# Substitutions in a minibinder against alkyl hydroperoxide reductase

A loop cysteine, followed by a proline that begins a helix, marks this site on alkyl hydroperoxide reductase from Pseudomonadota. The binder is a 75-residue helical miniprotein. All structures, and all judgments of whether binding rises or falls, come from computation rather than measurement.

Target: MPLKTRTTLPNLDLPLVGGGRFDLSAQKPEAFTMIVVYRGLHCPICKGYLADLNRKIGDFAEAGVTAVAATSDGVERAEKAKQDWNLDKLPIAYDMPVTLGREWGLSVSKAIIDSEPDLFLEPGLFLIDPVGKLYAASTQTMPFARPSFAEVLQAVRYVVKNGYPARGEA

Starting design: QTLRESMREALDDFLDRYFAEHGGGTLTSAEYALEAFYHSPEFNAVLNAYLDTEEAGKAGSIFLSLMLEVLRRFQ

Co-folded model of the target and the binder:
């Protein structure tokens, strides 16, 4: 079920690759926390997508956005993704429970080949305001057609400058 | 060479080998071959070569476009 904007999301408090934790409720972004949920190490298309975010993380920060990737993968697979995909700037939060993903409105898939986990989260992109309310969400049931980070960045600059309200609240 | 051109080249080479080994000529055989390519080291190598480029973020849409071109050959 898609969440309504302007509502408070269930908290997300996950371990980070490299140590520490990402606690959504503790984030103090200037404009948004952006959480990008990816399918996992088994998803080759995800590597190019997250590499693009990694290159743009400074631009997002300048626009007032704190970005993090999140996955239902465990520590070993998340560490391998961060290392092998050269995601040196992009924090990766791992061990996102699939049950929490369903509460956030994400889809869950079963494995169809041996290299996939038994269950995993399908993609989502969430912009969350500084008080923890959902501003915008985009979810998919595939990795092939996801929001362009260049376009998301342009949109963020516009909505921040103009005070454009969250839509989809009803 | 663009990511699309590299991916097409790798895909065409992979499909030739796959169909020679497993048979081809049906929509079902094409679907299996495309799934095998998606998970193949050949596809992974193409993606790795372009990770530092702007094109990397378009890899999904490029793959979808090429997949549809292949599937059309069988319908």
């Amino acid at each position: 079920m898609p969440l309504k904007t302007r509502t408070t999301l269930p908290n997300l408090d996950l371990p980070l690759v490299g140590g520490g934790r990402f606690d959504l409720s503790a984030q103090k972004p200037e404009a948004f926390t952006m959480i990008v949920v990816y399918r996992g190490l088994h998803c080759p298309i995800c590597k190019g997508y997250l590499a693009d975010l990694n290159r743009k993380i400074g631009d997002f920060a300048e626009a007032g956005v704190t970005a993090v990737a999140a996955t239902s993968d465990g520590v070993e697979r998340a560490e391998k993704a961060k290392q092998d995909w050269n995601l040196d700037k992009l924090p990766i939060a791992y061990d996102m429970p699939v049950t929490l993903g369903r509460e956030w409105g994400l889809s869950v898939s079963k494995a169809i080949i041996d290299s996939e986990p038994d269950l995993f989260l399908e993609p989502g992109l969430f912009l969350i305001d500084p008080v923890g309310k959902l501003y915008a969400a985009s979810t998919q049931t595939m990795p092939f057609a996801r929001p362009s980070f260049a376009e998301v960045l342009q949109a963020v600059r516009y909505v921040v400058k103009n005070g454009y309200p969250a839509r989809g609240e009803a | 060479q663009t990511l699309r051109e590299s991916m097409r080249e790798a895909l065409d080479d992979f499909l030739d080998r796959y169909f020679a080994e497993h048979g081809g000529g049906t929509l079902t055989s094409a679907e299996y071959a495309l799934e095998a390519f998606y998970h193949s080291p050949e596809f992974n190598a193409v993606l790795n070569a372009y990770l530092d480029t702007e094109e990397a973020g378009k890899a999904g849409s490029i793959f979808l476009s090429l997949m549809l071109e292949v599937l059309r050959r069988f319908q």

Substitutions always name binder residues. Each candidate is made from, and compared with, the best design so far.

(1) L51F+G60E changes a loop leucine that packs against target K47, A51 and W85, and a helix 4 glycine that grazes target I45 and F144. The variant is predicted to bind worse and is dropped. It has no reliable pose. Either larger side chain may crowd the interface.

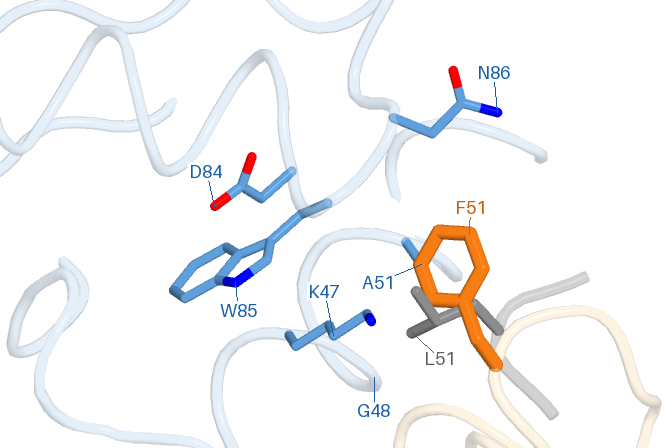
L51F near target K47, A51 and W85, with the old side chain gray, the new one orange and target residues blue. Throughout, dashed lines are the polar contacts of just the one model drawn; some don't hold up in repeat predictions, and the text doesn't count them.

(2) F43I+S61T replaces a helix 3 phenylalanine lying against target P44 and I45, and a helix 4 serine whose backbone hydrogen-bonds to that of target F144. The predicted effect on binding is favorable, and both are kept. Binder I43 touches only P44, while T61 retains the backbone bond. No added contact explains the gain.

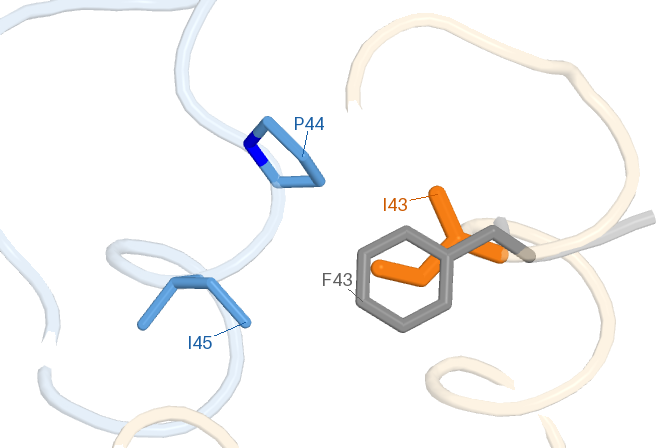
F43I beside target P44 and I45.

(3) I43M+N44M alters that isoleucine, which rests on target P44, and the adjacent asparagine, which hydrogen-bonds to target K47. This variant is expected to associate far less readily and is discarded. No dependable pose emerges, and neither methionine can be singled out.

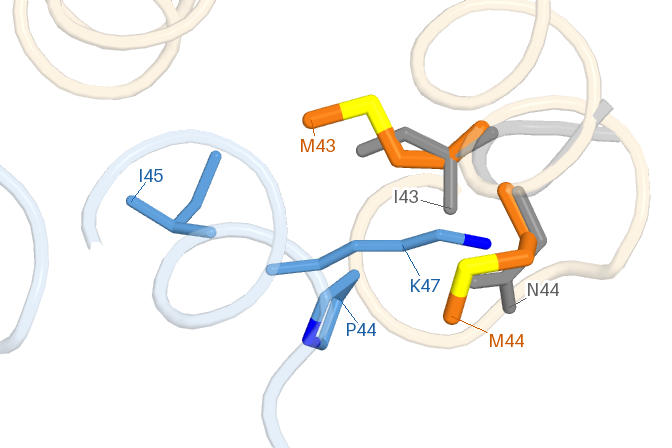
I43M and N44M with target P44, I45 and K47.

(4) N44Y+F63P replaces the same asparagine and a helix 4 phenylalanine that packs against target F144. Per the model, the pair probably impairs recognition severely, so it is dropped. The complex is uncertain. Proline removes an aromatic contact and may disrupt the helix, though tyrosine could also be responsible.

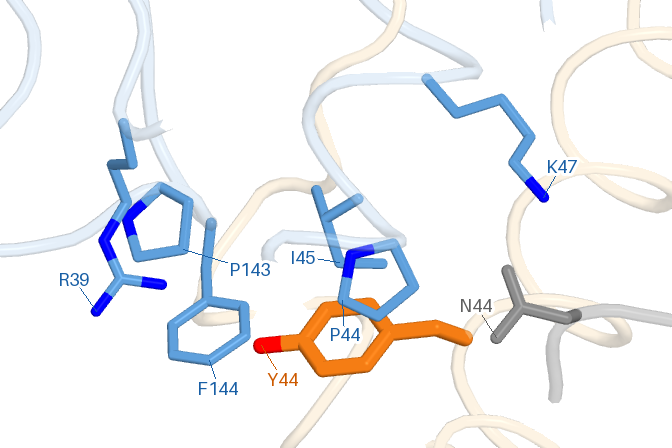
N44Y near target P44 and K47, with the variant overlaid on the earlier design's pose.

(5) Y38F+N44M changes the asparagine and a helix 2 tyrosine that packs against target P44, I45 and F144 and hydrogen-bonds to target R39. Computed binding comes out far weaker, and the pair is set aside. Both side chains lose their polar groups, but without a credible pose the cause stays open.

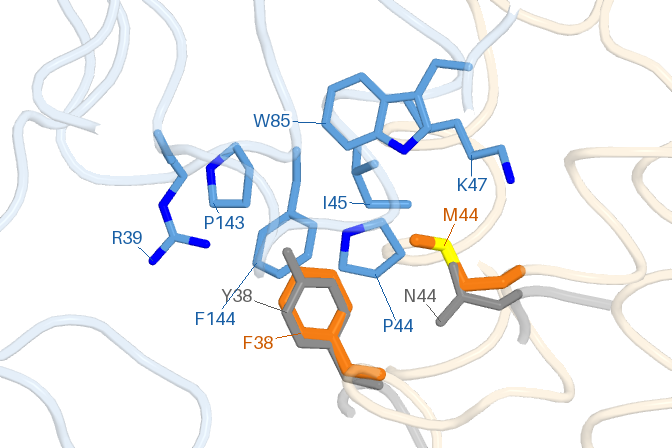
Y38F and N44M among target R39, P44, I45, K47 and F144.

(6) N48D+T61P changes a helix 3 asparagine hydrogen-bonded to target K47 and the threonine bonded to the target F144 backbone. The variant is predicted to bind better and becomes the best design so far. Binder D48 forms a salt bridge with K47, while P61, lacking an amide hydrogen, only brushes F144. The charge pair plausibly outweighs the lost bond, although neither substitution is tested alone.

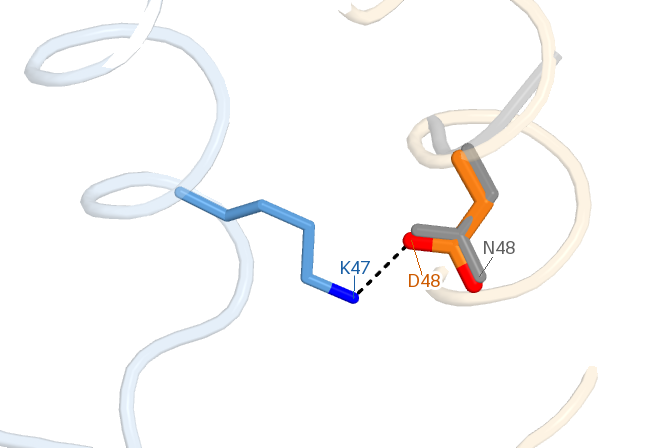
N48D facing target K47.

(7) N44D+P61S alters the other asparagine bonded to target K47 and returns the proline near target F144 to serine. The computed effect is strongly unfavorable, and neither is retained. The pose is unreliable. A second acid near K47 may be unhelpful, or the proline may matter more than its light contact suggests.

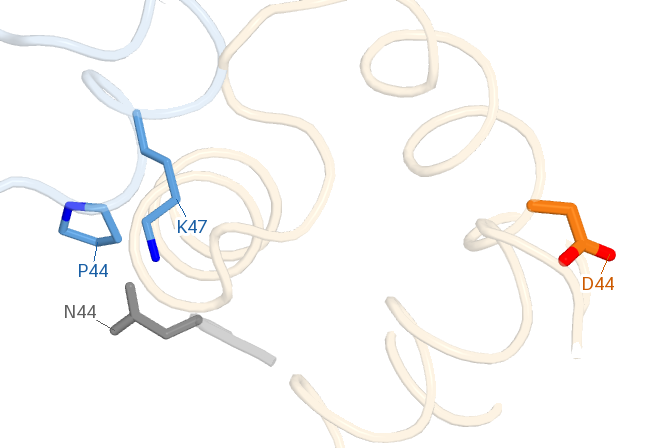
N44D by target P44 and K47, superimposed on the earlier design's pose.

(8) L47F+E54Q replaces a helix 3 leucine on target P44 and a helix 4 glutamate that pairs with target K56 while lying near the like-charged D52. The variant is expected to associate less readily and is dropped. Binder F47 reaches target P44, I45 and K47, but binder I43 loses P44 and Q54 merely grazes target R55. Those losses may outweigh the ring's wider coverage.

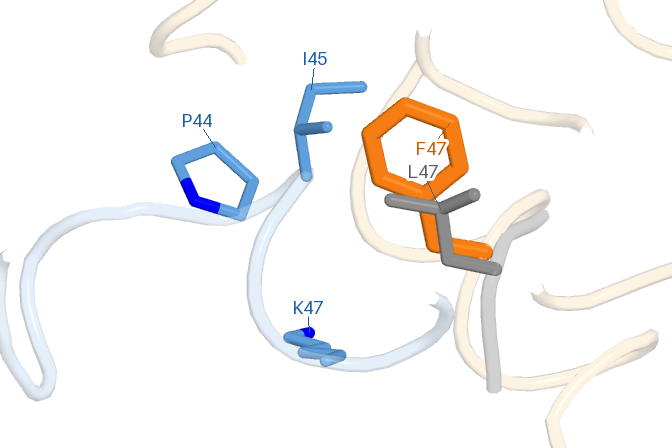
L47F against target P44, I45 and K47.

(9) A59E+P61V changes helix 4 residues that lightly touch target I45 and F144, respectively. In the model, recognition probably suffers, so the pair is not kept. Binder E59 packs against target I45 and G48, and V61 still only brushes F144. Binder L47 gains target K47 and G57 bonds to the target G48 backbone, but I43 loses target P44 and E54 loses its salt bridge. The binder may be shifting to accommodate a charge on nonpolar surface.

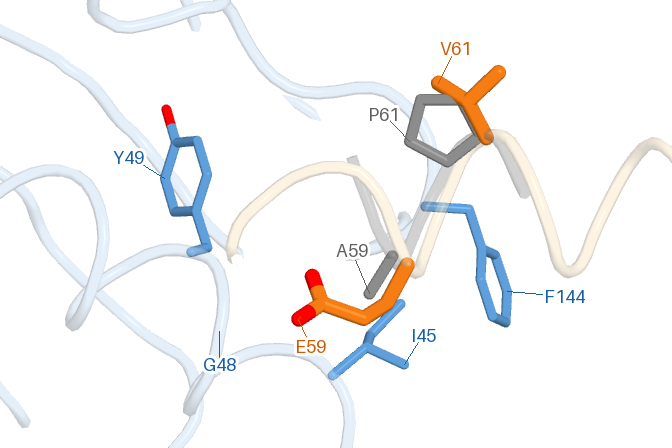
A59E and P61V near target I45, G48 and F144.

(10) N44D+E54Q changes the asparagine bonded to target K47 and the glutamate paired with target K56. Predicted binding comes out far weaker, with no trustworthy pose, and the candidate is discarded. Both substitutions have appeared in earlier weaker pairs, so their effects remain entangled.

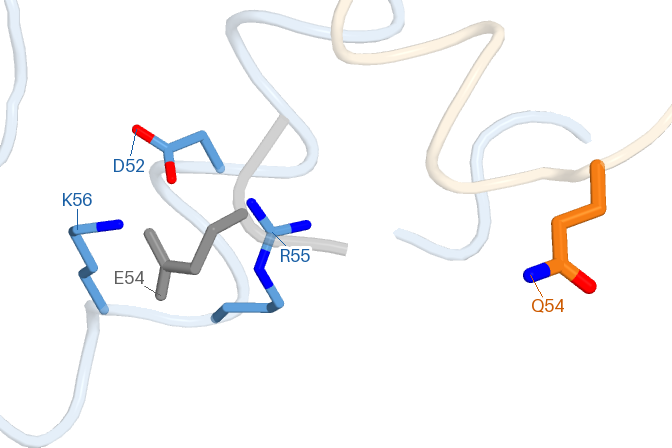
E54Q near target D52, R55 and K56, placed on the earlier design's pose.

(11) E54D+G60M shortens that glutamate and enlarges the glycine beside target I45 and F144. The variant is predicted to bind far worse and is dropped. Its placement is uncertain. Aspartate may fall short of K56, or position 60 may lack room for a long side chain, as candidate 1 also suggests.

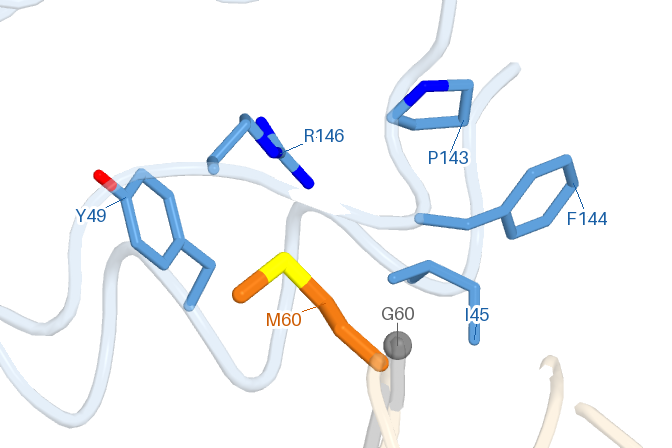
G60M among target I45, Y49, P143 and F144.

(12) Y38F+N44M is tried again, now with binder D48 and P61 present. The tyrosine contacts target R39, P44, I45 and F144, and the asparagine bonds to target K47. The predicted effect is favorable, and both are carried forward. Binder F38 gives up the R39 bond but retains its packing. M44 packs against target C43 and P44 and bonds to K47 through its backbone, while binder L47 also gains K47. The contrast with candidate 5 suggests that D48, P61 or both let the binder tolerate trading polar bonds for nonpolar contact.

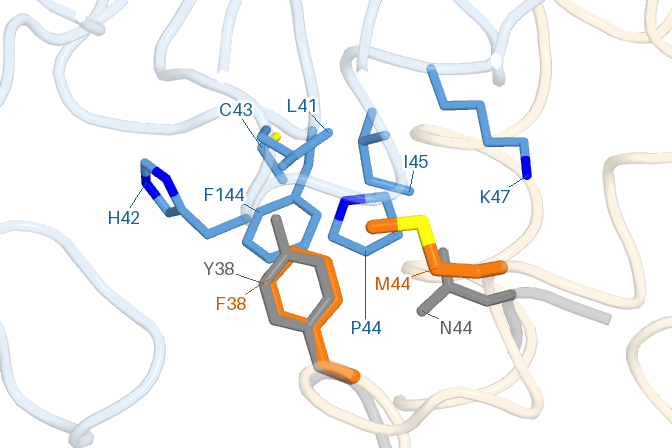
Y38F and N44M with target C43, P44, I45, K47 and F144.

(13) A45D changes a helix 3 alanine with no persistent target contact. The variant is expected to associate more readily and becomes the best design so far. The aspartate makes no lasting contact either, but binder F38 now also reaches target P143. Any benefit is presumably indirect.

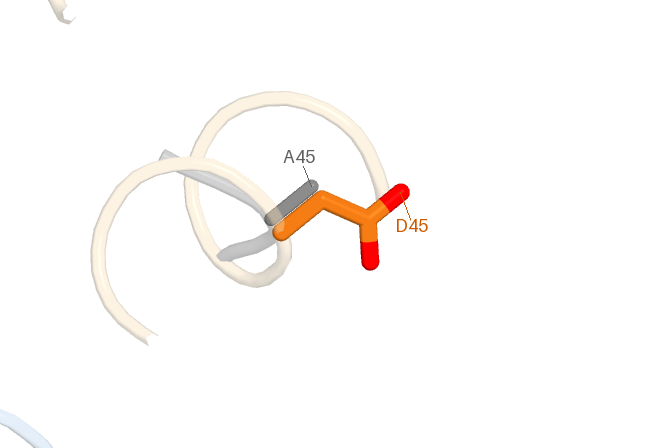
A45D, with no target residue near enough to draw.

(14) Y32D+K58N changes residues in helices 2 and 4, neither in stable contact with the target. Per the model, recognition is probably much impaired, and the pair is dropped. The new residues also stay off the interface, yet binder M44 and L47 lose their contacts with target K47, and E54 moves from target D52. A disturbance of the binder's own fold is possible.

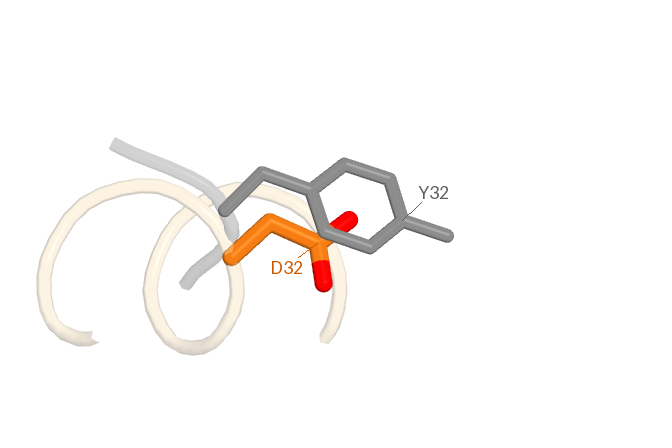
Y32D, with no target residue within drawing range.

(15) L47F+E54F replaces the leucine now on target P44 and K47, and the glutamate now paired with target R55 and K56. Modelled binding comes out far weaker, and neither is kept. No convincing pose is found. Phenylalanine cannot form those salt bridges, and a ring at position 47 may fit poorly.

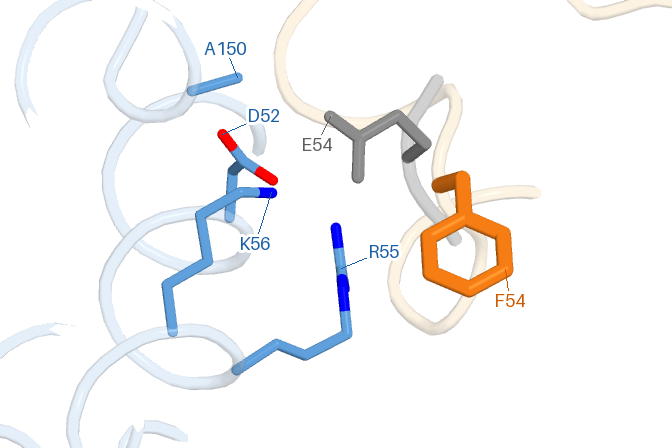
E54F beside target D52, R55 and K56.

(16) M44S replaces the methionine covering target C43 and P44. The variant is predicted to bind far worse and is discarded. Serine keeps the backbone bond to target K47 and adds a side-chain bond, and binder L51 gains a backbone bond to target R55. However, the methionine's packing disappears, as do the contacts of binder F38 with target P143 and binder L47 with K47. This single substitution suggests that nonpolar bulk matters more here than extra hydrogen bonding.

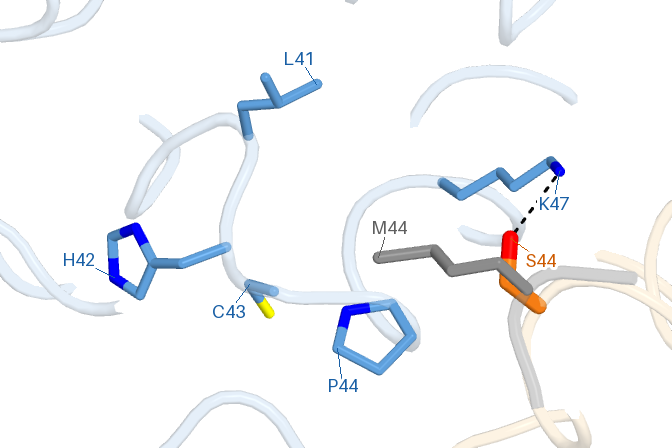
M44S near target C43, P44 and K47.

(17) S6D+F38L changes a helix 1 serine away from the interface and the ring spanning target P44, I45, P143 and F144. The computed effect is strongly unfavorable, and both are dropped. Binder D6 makes no steady contact, and L38 retains only I45 and F144. Reduced coverage is the likelier cause, though it is not isolated.

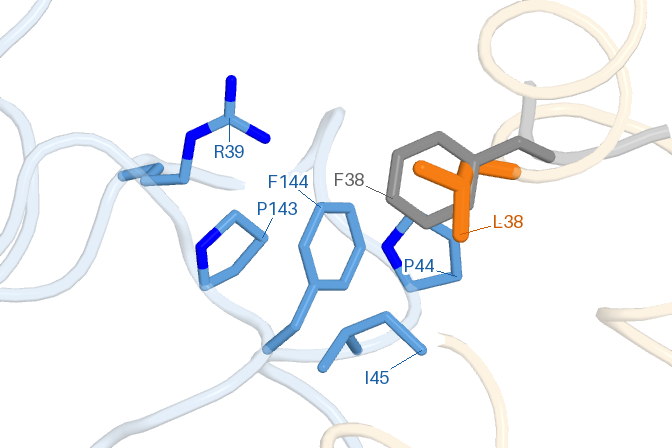
F38L among target P44, I45, P143 and F144.

The best design overall is candidate 13, carrying Y38F+F43I+N44M+A45D+N48D+S61P. It has a confidently modelled interface and is predicted to bind far better than the start.

Final design: QTLRESMREALDDFLDRYFAEHGGGTLTSAEYALEAFFHSPEIMDVLDAYLDTEEAGKAGPIFLSLMLEVLRRFQ

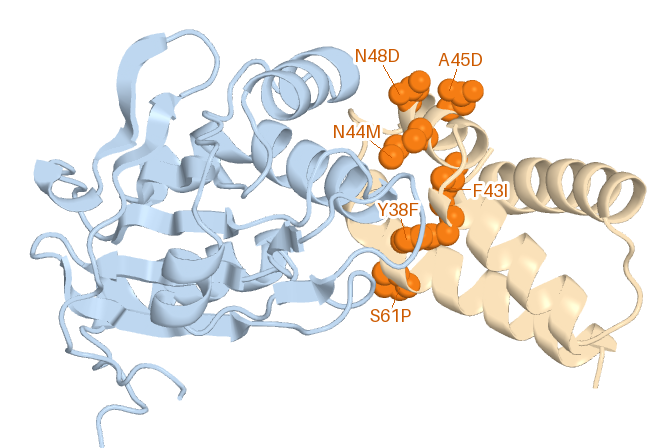
The final complex, with the target pale blue, the binder pale orange and side chains differing from the start as orange spheres.

The predictions favor nonpolar coverage of target C43, P44, I45, P143 and F144. The binder supplies this with an aromatic ring at 38, isoleucine at 43, methionine at 44, leucine at 47 and phenylalanine at 63. Methionine has the most direct support, but is favored only in designs already carrying D48 and P61. Binder L51 covers target K47, A51 and W85, A56 rests on target G48, and H39 meets target I113 and E116.

The basic residues beside this patch appear to suit acids, with binder D48 facing target K47 and E54 facing target R55 and K56. Aspartate at binder position 45 is also favored, despite making no steady contact.

The predictions disfavor serine at binder position 44. On the weaker evidence of paired substitutions, they also argue against leucine at 38, aspartate or tyrosine at 44, phenylalanine at 47 or 51, long side chains at 59 or 60, proline at 63 and replacing E54.